# Fitting a nanobody to UPF0178 protein GX750_01915

The surface this nanobody covers is made up of a helix, neighbouring strands and loops, and part of a helix near the C-terminus. It belongs to the UPF0178 protein GX750_01915 from a Clostridia bacterium.

Target sequence: MRILVDADACPQTVMELLGAEALKRNLEVLFVTSLAHVREEERWQGYQFLIVDQLPEAVDLAIANRLRSGDLVVTQDYGLAALALGRGALALSPSGLIYDDDNIGALLSWRHLSAVQRRKGARVRGNIRDLKPQELLRFQDALNKVLGFG

Starting nanobody: QVQLQESGGGLVQAGGSLRLSCAASGGSISRFTMGWFRQAPGKEREFVAASPGSSGYPYYADSVRGRFTISRDNAKNTVYLEMNSLKPEDTAVYYCAARQFKRGESESESKLTFWGQGTQVTVSS

Here is the predicted structure of the unmutated complex.
Amino acid sequence: MRILVDADACPQTVMELLGAEALKRNLEVLFVTSLAHVREEERWQGYQFLIVDQLPEAVDLAIANRLRSGDLVVTQDYGLAALALGRGALALSPSGLIYDDDNIGALLSWRHLSAVQRRKGARVRGNIRDLKPQELLRFQDALNKVLGFG
Amino acid sequence: QVQLQESGGGLVQAGGSLRLSCAASGGSISRFTMGWFRQAPGKEREFVAASPGSSGYPYYADSVRGRFTISRDNAKNTVYLEMNSLKPEDTAVYYCAARQFKRGESESESKLTFWGQGTQVTVSS
């Protein structure tokens, strides 16, 4: 199993938690990021990043091109999540929402209505806030559930 | 190549405390997710704790949560495991580990995690 992460929309604390899970479970984690969000601090030197152009959906396309059955995708994009589920992969949002067959259809319908009205092109997620402690715990619980661990 | 050396193990009575140290050389611990694992006789190595390389949220196995504390001192390039309220079932060889995510295009997957030699902890009843 690999974990593929849309790092442009991923809080630092979630990335750190995924580092701990990679050690704990001997997992490969690939962070996909655009040029605008390259992380250069020393603490990220051990993290594997795939850097893509700053184009609309470039991060999502890079993930989709590498995605395999049994992988886990961490993303806020409902379209990418639906693609992952359709390929026998798992999908989870950084906020701890587990995507599944029961919710993905409604999420895609709401995305269509909302996306037509919201930003176009590369709205960069430059103000990703840190998760509150309870939000991080929700992500950790969701991650353990989708990985099949307690 | 990072190299890890554990110390601080020993014999302790149930209910007692120990502090393990993991000194790193050949690389800065700030670039790794650091962790502790343990292996009891006849059992597989199991996860104990992880520190993801910042002042973020440390992670623990359920069996040690509330009793063990992982910490780092980046200036000394050292990781610690404070173990309190020790139980006989905590008896094991404790290993320090350093994990990086980068795939070495020319290296084996075994280069992603670096291990220490281990230190024995024995908790007597």

Each variant is made from the best design so far, called the baseline, and compared with it. All structures and outcomes come from computer prediction, and none is measured. Numbering runs sequentially along each chain rather than by an antibody scheme.

## F101L

Problem: Would you expect F101L, in CDR3, to destabilise the complex?

Solution: No, the complex is likely stabilised. Binder F101 lies against target G19, A22, G46, Y47 and Q48, whereas the smaller leucine meets target V29. Both form a backbone hydrogen bond with target G46. The contacts alone do not explain the gain. F101L enters the baseline.

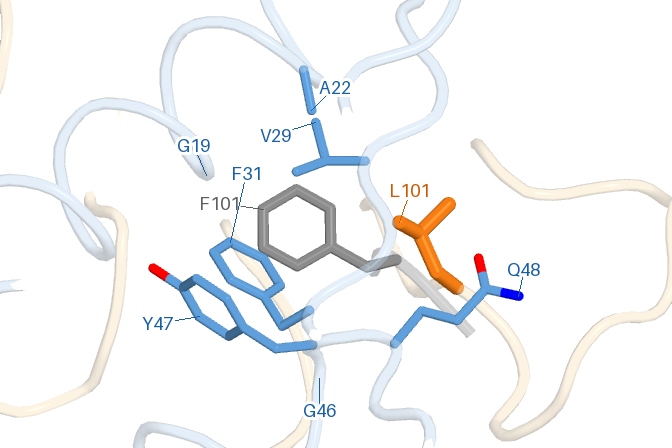
F101L near target A22, V29 and G46, with the old side chain gray, the new one orange and target residues blue. Throughout, dashed lines are the polar contacts of just the one model drawn; the discussion ignores those that don't recur across predictions.

## Y59W

Problem: Does Y59W, in CDR2, raise predicted binding?

Solution: It doesn't; it lowers it sharply. Binder Y59 rests on target L17 and A20 and hydrogen-bonds to E21. With tryptophan, the nanobody has no reliable placement, perhaps because the double ring is too bulky against this helix. Y59 stays.

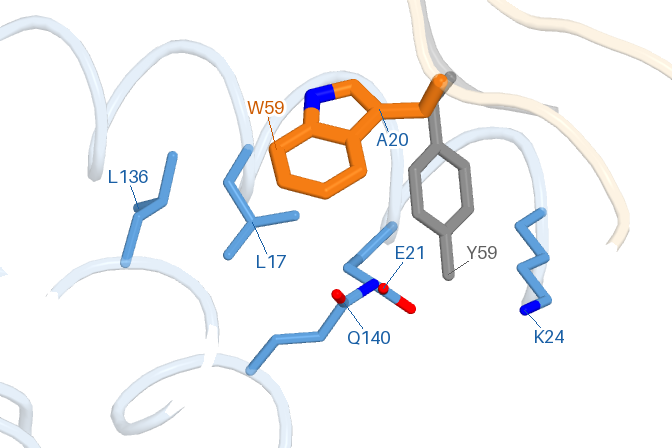
Y59W beside target L17, A20 and E21.

## S30H/S55D

Problem: Is binding impaired by S30H/S55D?

Solution: Yes, predicted binding is badly impaired. Binder S30 sits against target E42 and hydrogen-bonds to it, while histidine only grazes it. In CDR2, D55 turns a hydrogen bond with target R43 into a salt bridge. Binder R31 also loses its hold on target Q45, so the new charge pair apparently cannot offset the losses. Neither replacement is kept.

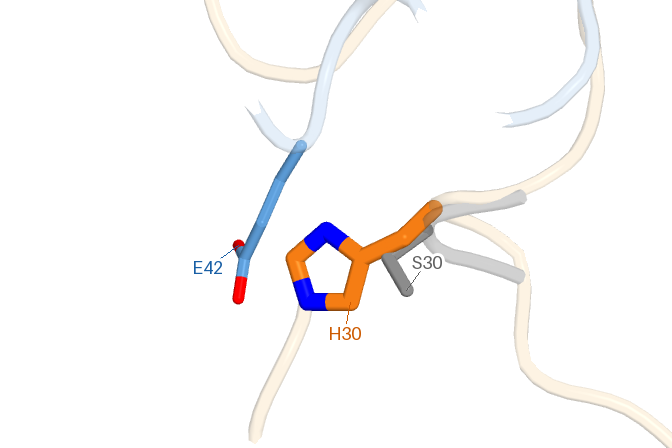
S30H next to target E42.

## M34H/R99I/L101K/R103H

Problem: Does the M34H/R99I/L101K/R103H variant enhance binding to the target?

Solution: No, it greatly reduces predicted binding, and no dependable pose emerges. Binder M34 and R103 make only marginal contact, but R99 hydrogen-bonds to target N26 and the L27 backbone, which an isoleucine side chain cannot do. L101K brings a charge to where leucine meets the nonpolar target V29. Either could hurt, and the baseline stands.

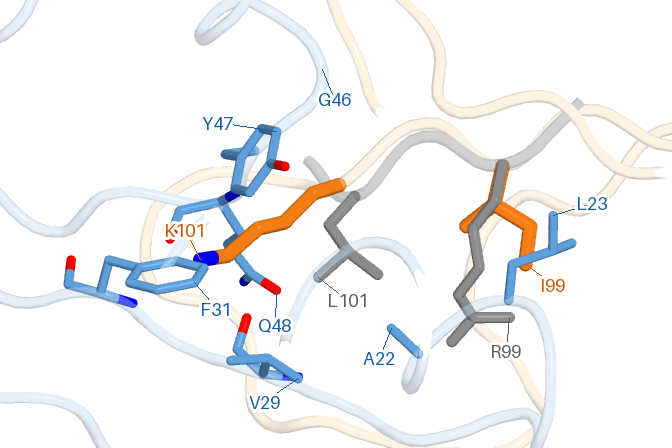
R99I and L101K laid onto the earlier pose, near target A22, L23 and V29.

## M34Q/A50W/L101Y/R103F

Problem: How is binding affected by M34Q/A50W/L101Y/R103F?

Solution: Very negatively, according to the prediction, which leaves the pose uncertain. Binder A50 lies against target A20 and L101 against target V29, while M34 and R103 only skim the surface. An alanine-to-alanine contact may leave no room for tryptophan, though these combined replacements cannot single out a cause. All are dropped.

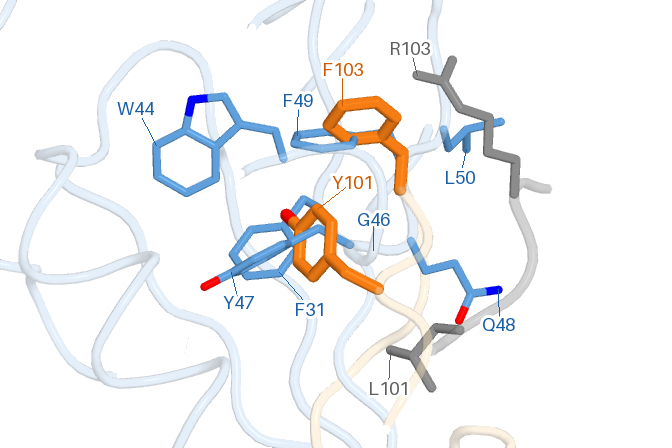
L101Y and R103F laid onto the earlier pose, near target F31, Y47 and Q48.

## R31G/T33P/K111P/T113Q

Problem: Would you expect R31G/T33P/K111P/T113Q to destabilise the complex?

Solution: No, it is likely stabilised. In CDR1, R31G trades contact with target Q45 for a backbone hydrogen bond to G46. Binder P33 keeps threonine's contacts with target G19 and L23 and adds Y47. In CDR3, P111 meets target E28, where lysine has no steady partner, and Q113 turns a faint touch into packing on target L23 and a hydrogen bond to its backbone.

Elsewhere, binder F32 reaches target G46 and binder S54 bonds to target E16, although binder S55 releases target R43. Flexible glycine and rigid proline may together reshape CDR1 to fit, but the credit cannot be divided. All four join the baseline.

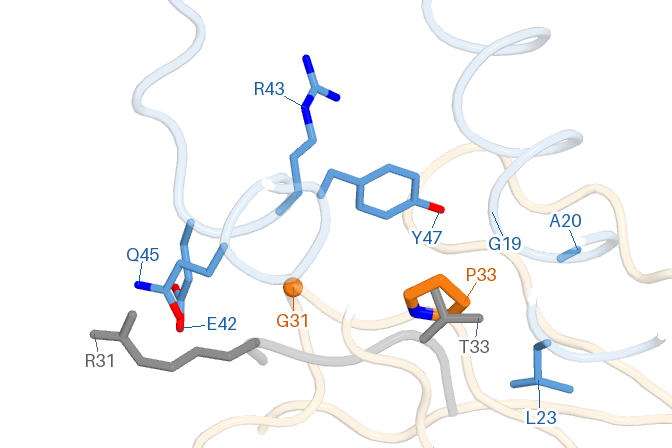
T33P and R31G among target G19, L23, Q45 and Y47.

## P52W/Q100L

Problem: Does P52W/Q100L raise predicted binding?

Solution: It doesn't; it lowers it. Binder P52 rests on target E16, its backbone bonded to target Y47. Tryptophan instead reaches target L17, A20, L136 and Q140. Q100L firms up a light contact with target G46, and binder L101 gains a backbone bond to target Q48. The extra nonpolar contact may come at the cost of CDR2's shape. The baseline is unchanged.

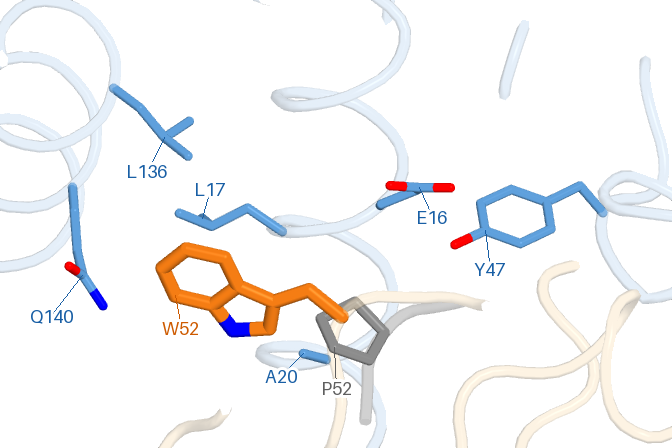
P52W among target E16, L17, A20, L136 and Q140.

## S28D/G35D/Y59F/R103K

Problem: Is binding impaired by S28D/G35D/Y59F/R103K?

Solution: Yes, severely in the prediction, with no trustworthy arrangement of the chains. Binder S28 hydrogen-bonds to target E42, which an aspartate could repel, and G35D puts a charge near the nonpolar target L23. Binder Y59 and R103 contact target Q140 and Q48 respectively, and their replacements are chemically milder. None is carried forward.

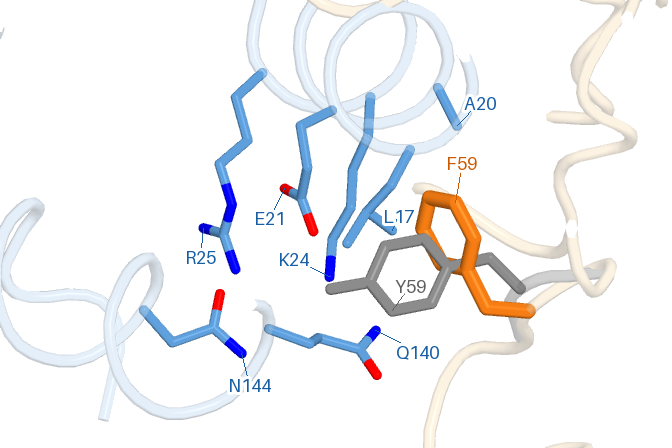
Y59F laid onto the earlier pose, near target A20, E21 and Q140.

## S30K/P33Y/P52W/Q113V

Problem: Does the S30K/P33Y/P52W/Q113V variant enhance binding?

Solution: No, computed binding falls steeply and the pose is unresolved. The variant removes the side chains that hydrogen-bond to target E42 and the L23 backbone. It also puts large rings where compact prolines fit against target E16, G19, L23 and Y47, so crowding is plausible. The baseline holds.

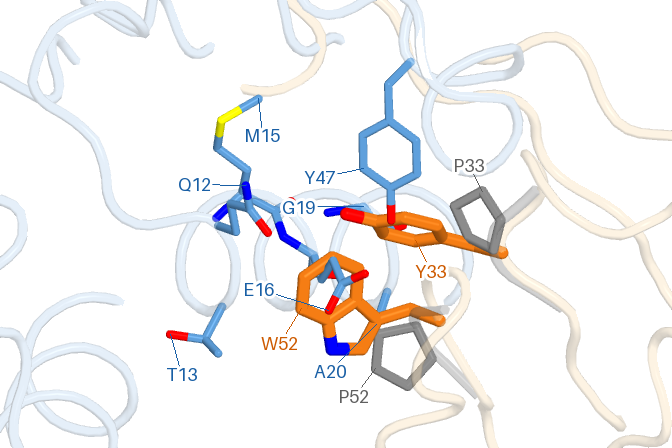
P52W and P33Y laid onto the earlier pose, near target E16, G19 and Y47.

## L101F/R103I

Problem: How is binding affected by L101F/R103I?

Solution: Positively, as modelled. Binder F101 keeps leucine's present contacts with target G19, F31, G46 and Y47, and adds A22, V29 and a backbone bond to Q48. Where binder R103 touches only target Q48, isoleucine also covers F49 and L50 and bonds to Q48 through its backbone. This suggests a strand-like pairing, which suits a β-branched residue.

Binder S55 and Y59 gain hydrogen bonds, while P52 and S54 lose bonds and P33 leaves target L23. Phenylalanine fares worse than leucine in the starting design, so either its surroundings now suit it or I103 supplies the gain. Both enter the baseline.

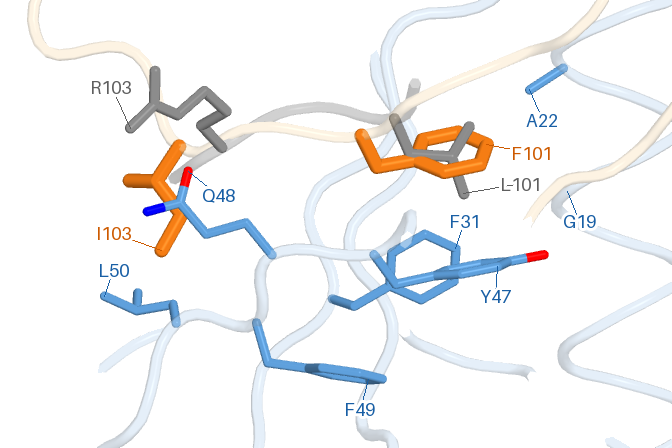
L101F and R103I along target F31, Y47, Q48, F49 and L50.

## K102H

Problem: Would you expect K102H, in CDR3, to destabilise the complex?

Solution: Yes, it is likely destabilised. Lysine brushes target Q48, and histidine only brushes V29, L30 and Q48. The losses appear in CDR2, where binder S55, Y57 and Y59 give up interactions with target R43, P133 and the A20 backbone respectively. The whole nanobody may shift a little. K102 stays.

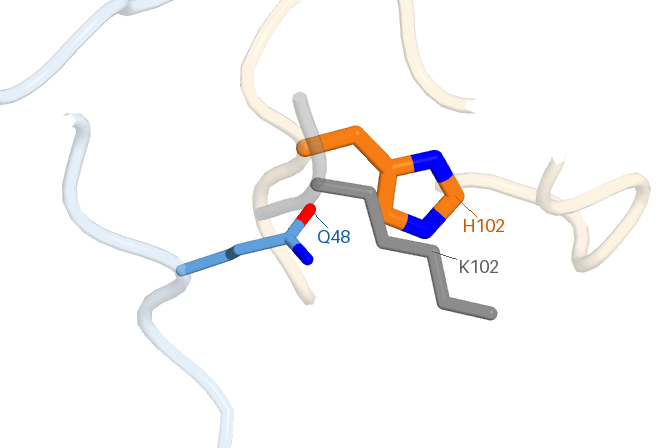
K102H beside target Q48.

## S30H/G31R/P33W/Q113L

Problem: Does S30H/G31R/P33W/Q113L raise predicted binding?

Solution: It doesn't; it lowers it greatly, leaving no convincing pose. Binder S30, G31 and P33 fit against target E42, G46, G19 and Y47, and larger residues may push CDR1 away. Leucine also cannot make glutamine's side-chain bond to the target L23 backbone. The variant is set aside.

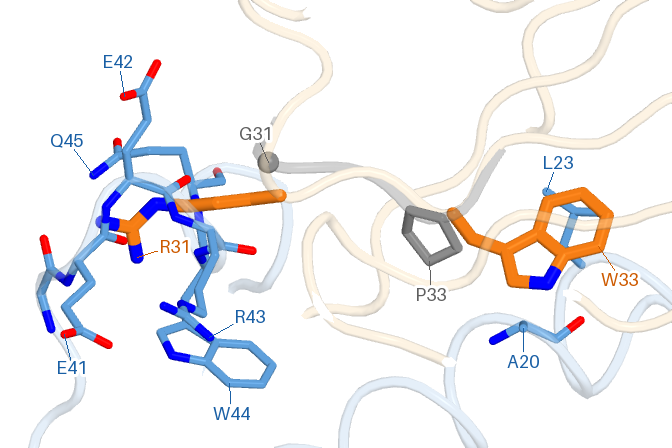
P33W and G31R laid onto the earlier pose, near target L23, E42 and Q45.

## S55N

Problem: Is binding impaired by S55N, in CDR2?

Solution: Yes, it is predicted to be impaired. Binder S55 hydrogen-bonds to target E16 and R43, whereas asparagine retains only a faint contact with R43. Binder S28 and S54 lose bonds too, and P52 leaves target A20. New contacts from binder P33, P52 and R99 do not compensate. This polar pocket seems sized for serine, which stays.

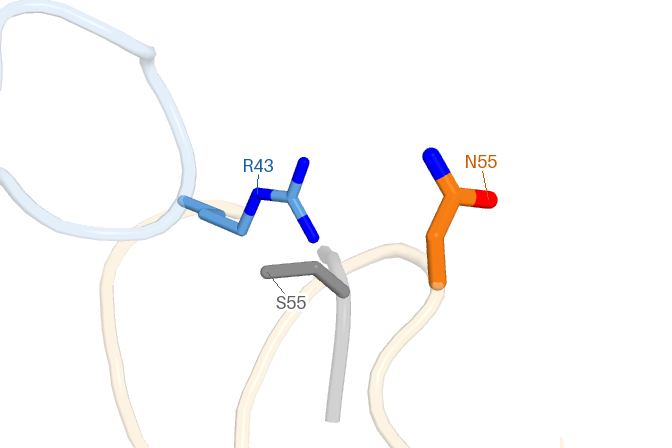
S55N near target R43, with the old binder laid onto the new pose.

## S30W/G31D/S55N/R99W

Problem: Does the S30W/G31D/S55N/R99W variant enhance binding?

Solution: No, expected binding is much reduced, and the nanobody cannot be placed with confidence. All four original residues form hydrogen bonds: S30 to target E42, G31 to target G46, S55 to target E16 and R43, and R99 to the target backbone at A22 and L27. S55N is unfavorable alone, and added bulk and charge probably compound it. The baseline remains.

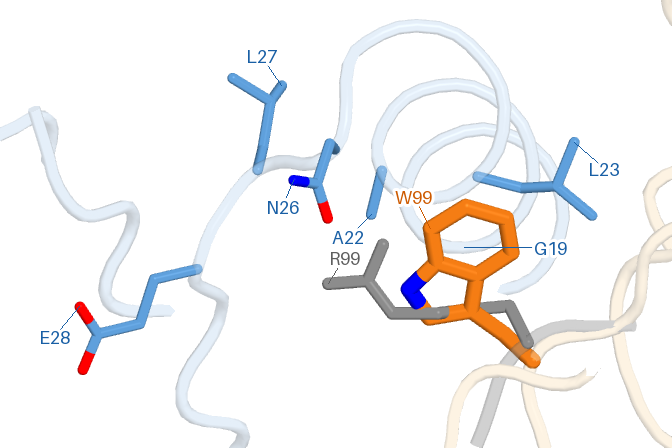
R99W laid onto the earlier pose, near target A22, L23 and L27.

## S28T/G35Y/Y59M/R99F

Problem: How is binding affected by S28T/G35Y/Y59M/R99F?

Solution: The predicted effect is strongly negative, with no settled pose. The new side chains cannot reproduce the hydrogen bonds from binder Y59 to target A20 and E21, or from binder R99 to target A22 and L27. G35Y may crowd target L23, while S28T at least keeps a hydroxyl for target E42. None is retained.

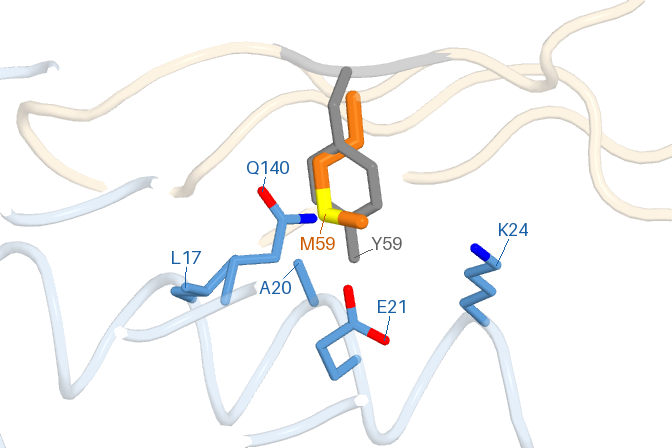
Y59M laid onto the earlier pose, near target L17, A20 and E21.

## Y57F

Problem: Would you expect Y57F, in CDR2, to destabilise the complex?

Solution: Yes, likely by a large margin. Binder Y57 lies against target P133 and L136, but phenylalanine hardly reaches L136, and binder S55 loses its bond to target R43. The hydroxyl may help position the loop, though the contacts do not fully explain so large a drop. Y57 stays.

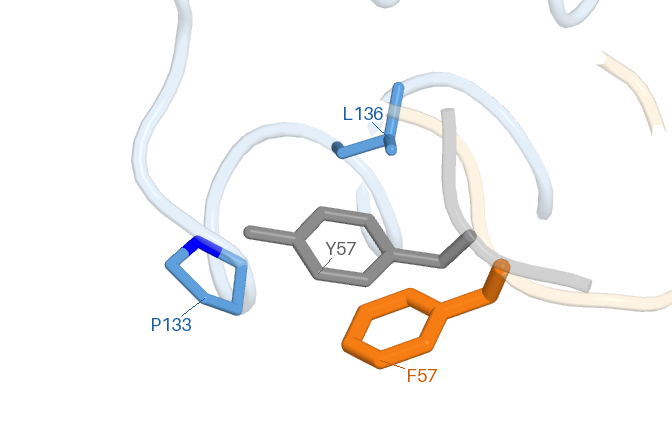
Y57F beside target P133 and L136.

## Y59F

Problem: Does Y59F on its own raise predicted binding?

Solution: It doesn't; binding is about flat in the model. Phenylalanine still covers target L17, A20 and E21 but lacks tyrosine's hydrogen bonds to A20 and E21. The ring therefore seems to matter more than the hydroxyl, which also points to the other replacements as the trouble in S28D/G35D/Y59F/R103K. The baseline keeps Y59.

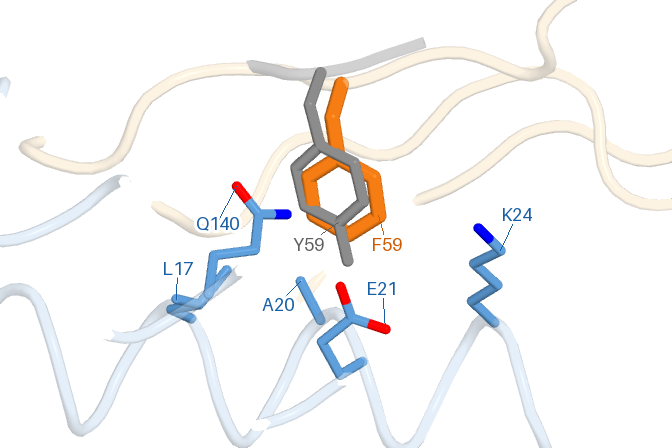
Y59F against target L17, A20 and E21.

## The resulting design

The best design is the baseline reached with L101F/R103I. It differs from the start by R31G/T33P/R103I/K111P/T113Q, since position 101 returns to phenylalanine. Its predicted binding is far better than the starting design's, and its interface is modelled with confidence.

Final nanobody: QVQLQESGGGLVQAGGSLRLSCAASGGSISGFPMGWFRQAPGKEREFVAASPGSSGYPYYADSVRGRFTISRDNAKNTVYLEMNSLKPEDTAVYYCAARQFKIGESESESPLQFWGQGTQVTVSS

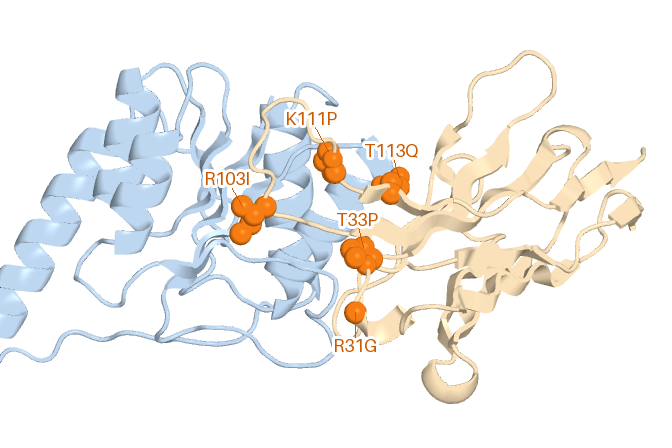
The whole final complex, with the target pale blue, the binder pale orange and side chains that differ from the start as orange spheres.

## What this target wants from a binder

In CDR3, the predictions favor nonpolar side chains at 101 and 103, on a backbone that hydrogen-bonds to target G46 and Q48. Binder F101 sits between the target's helix and strands, and I103 covers target F49 and L50. Long polar side chains, R99 and Q113, reach the target backbone at A22, L23 and L27. Framework F37 and F47 together cover target L23 and K24.

In CDR1, they favor compact residues: serines at 28 and 30 for target E42, glycine at 31 beside target G46, and proline at 33 against target G19 and Y47. In CDR2, they favor P52, S54 and S55 around target E16, tyrosine at 57 for target P133 and L136, and either tyrosine or phenylalanine at 59.

The predictions argue against tryptophan at 59, asparagine at 55, phenylalanine at 57 and histidine at 102. Combined variants also suggest, less directly, avoiding bulk at 30, 33 and 52 and leaving R99 in place. An added salt bridge or a wider nonpolar patch is not favored when existing hydrogen bonds are lost along with it.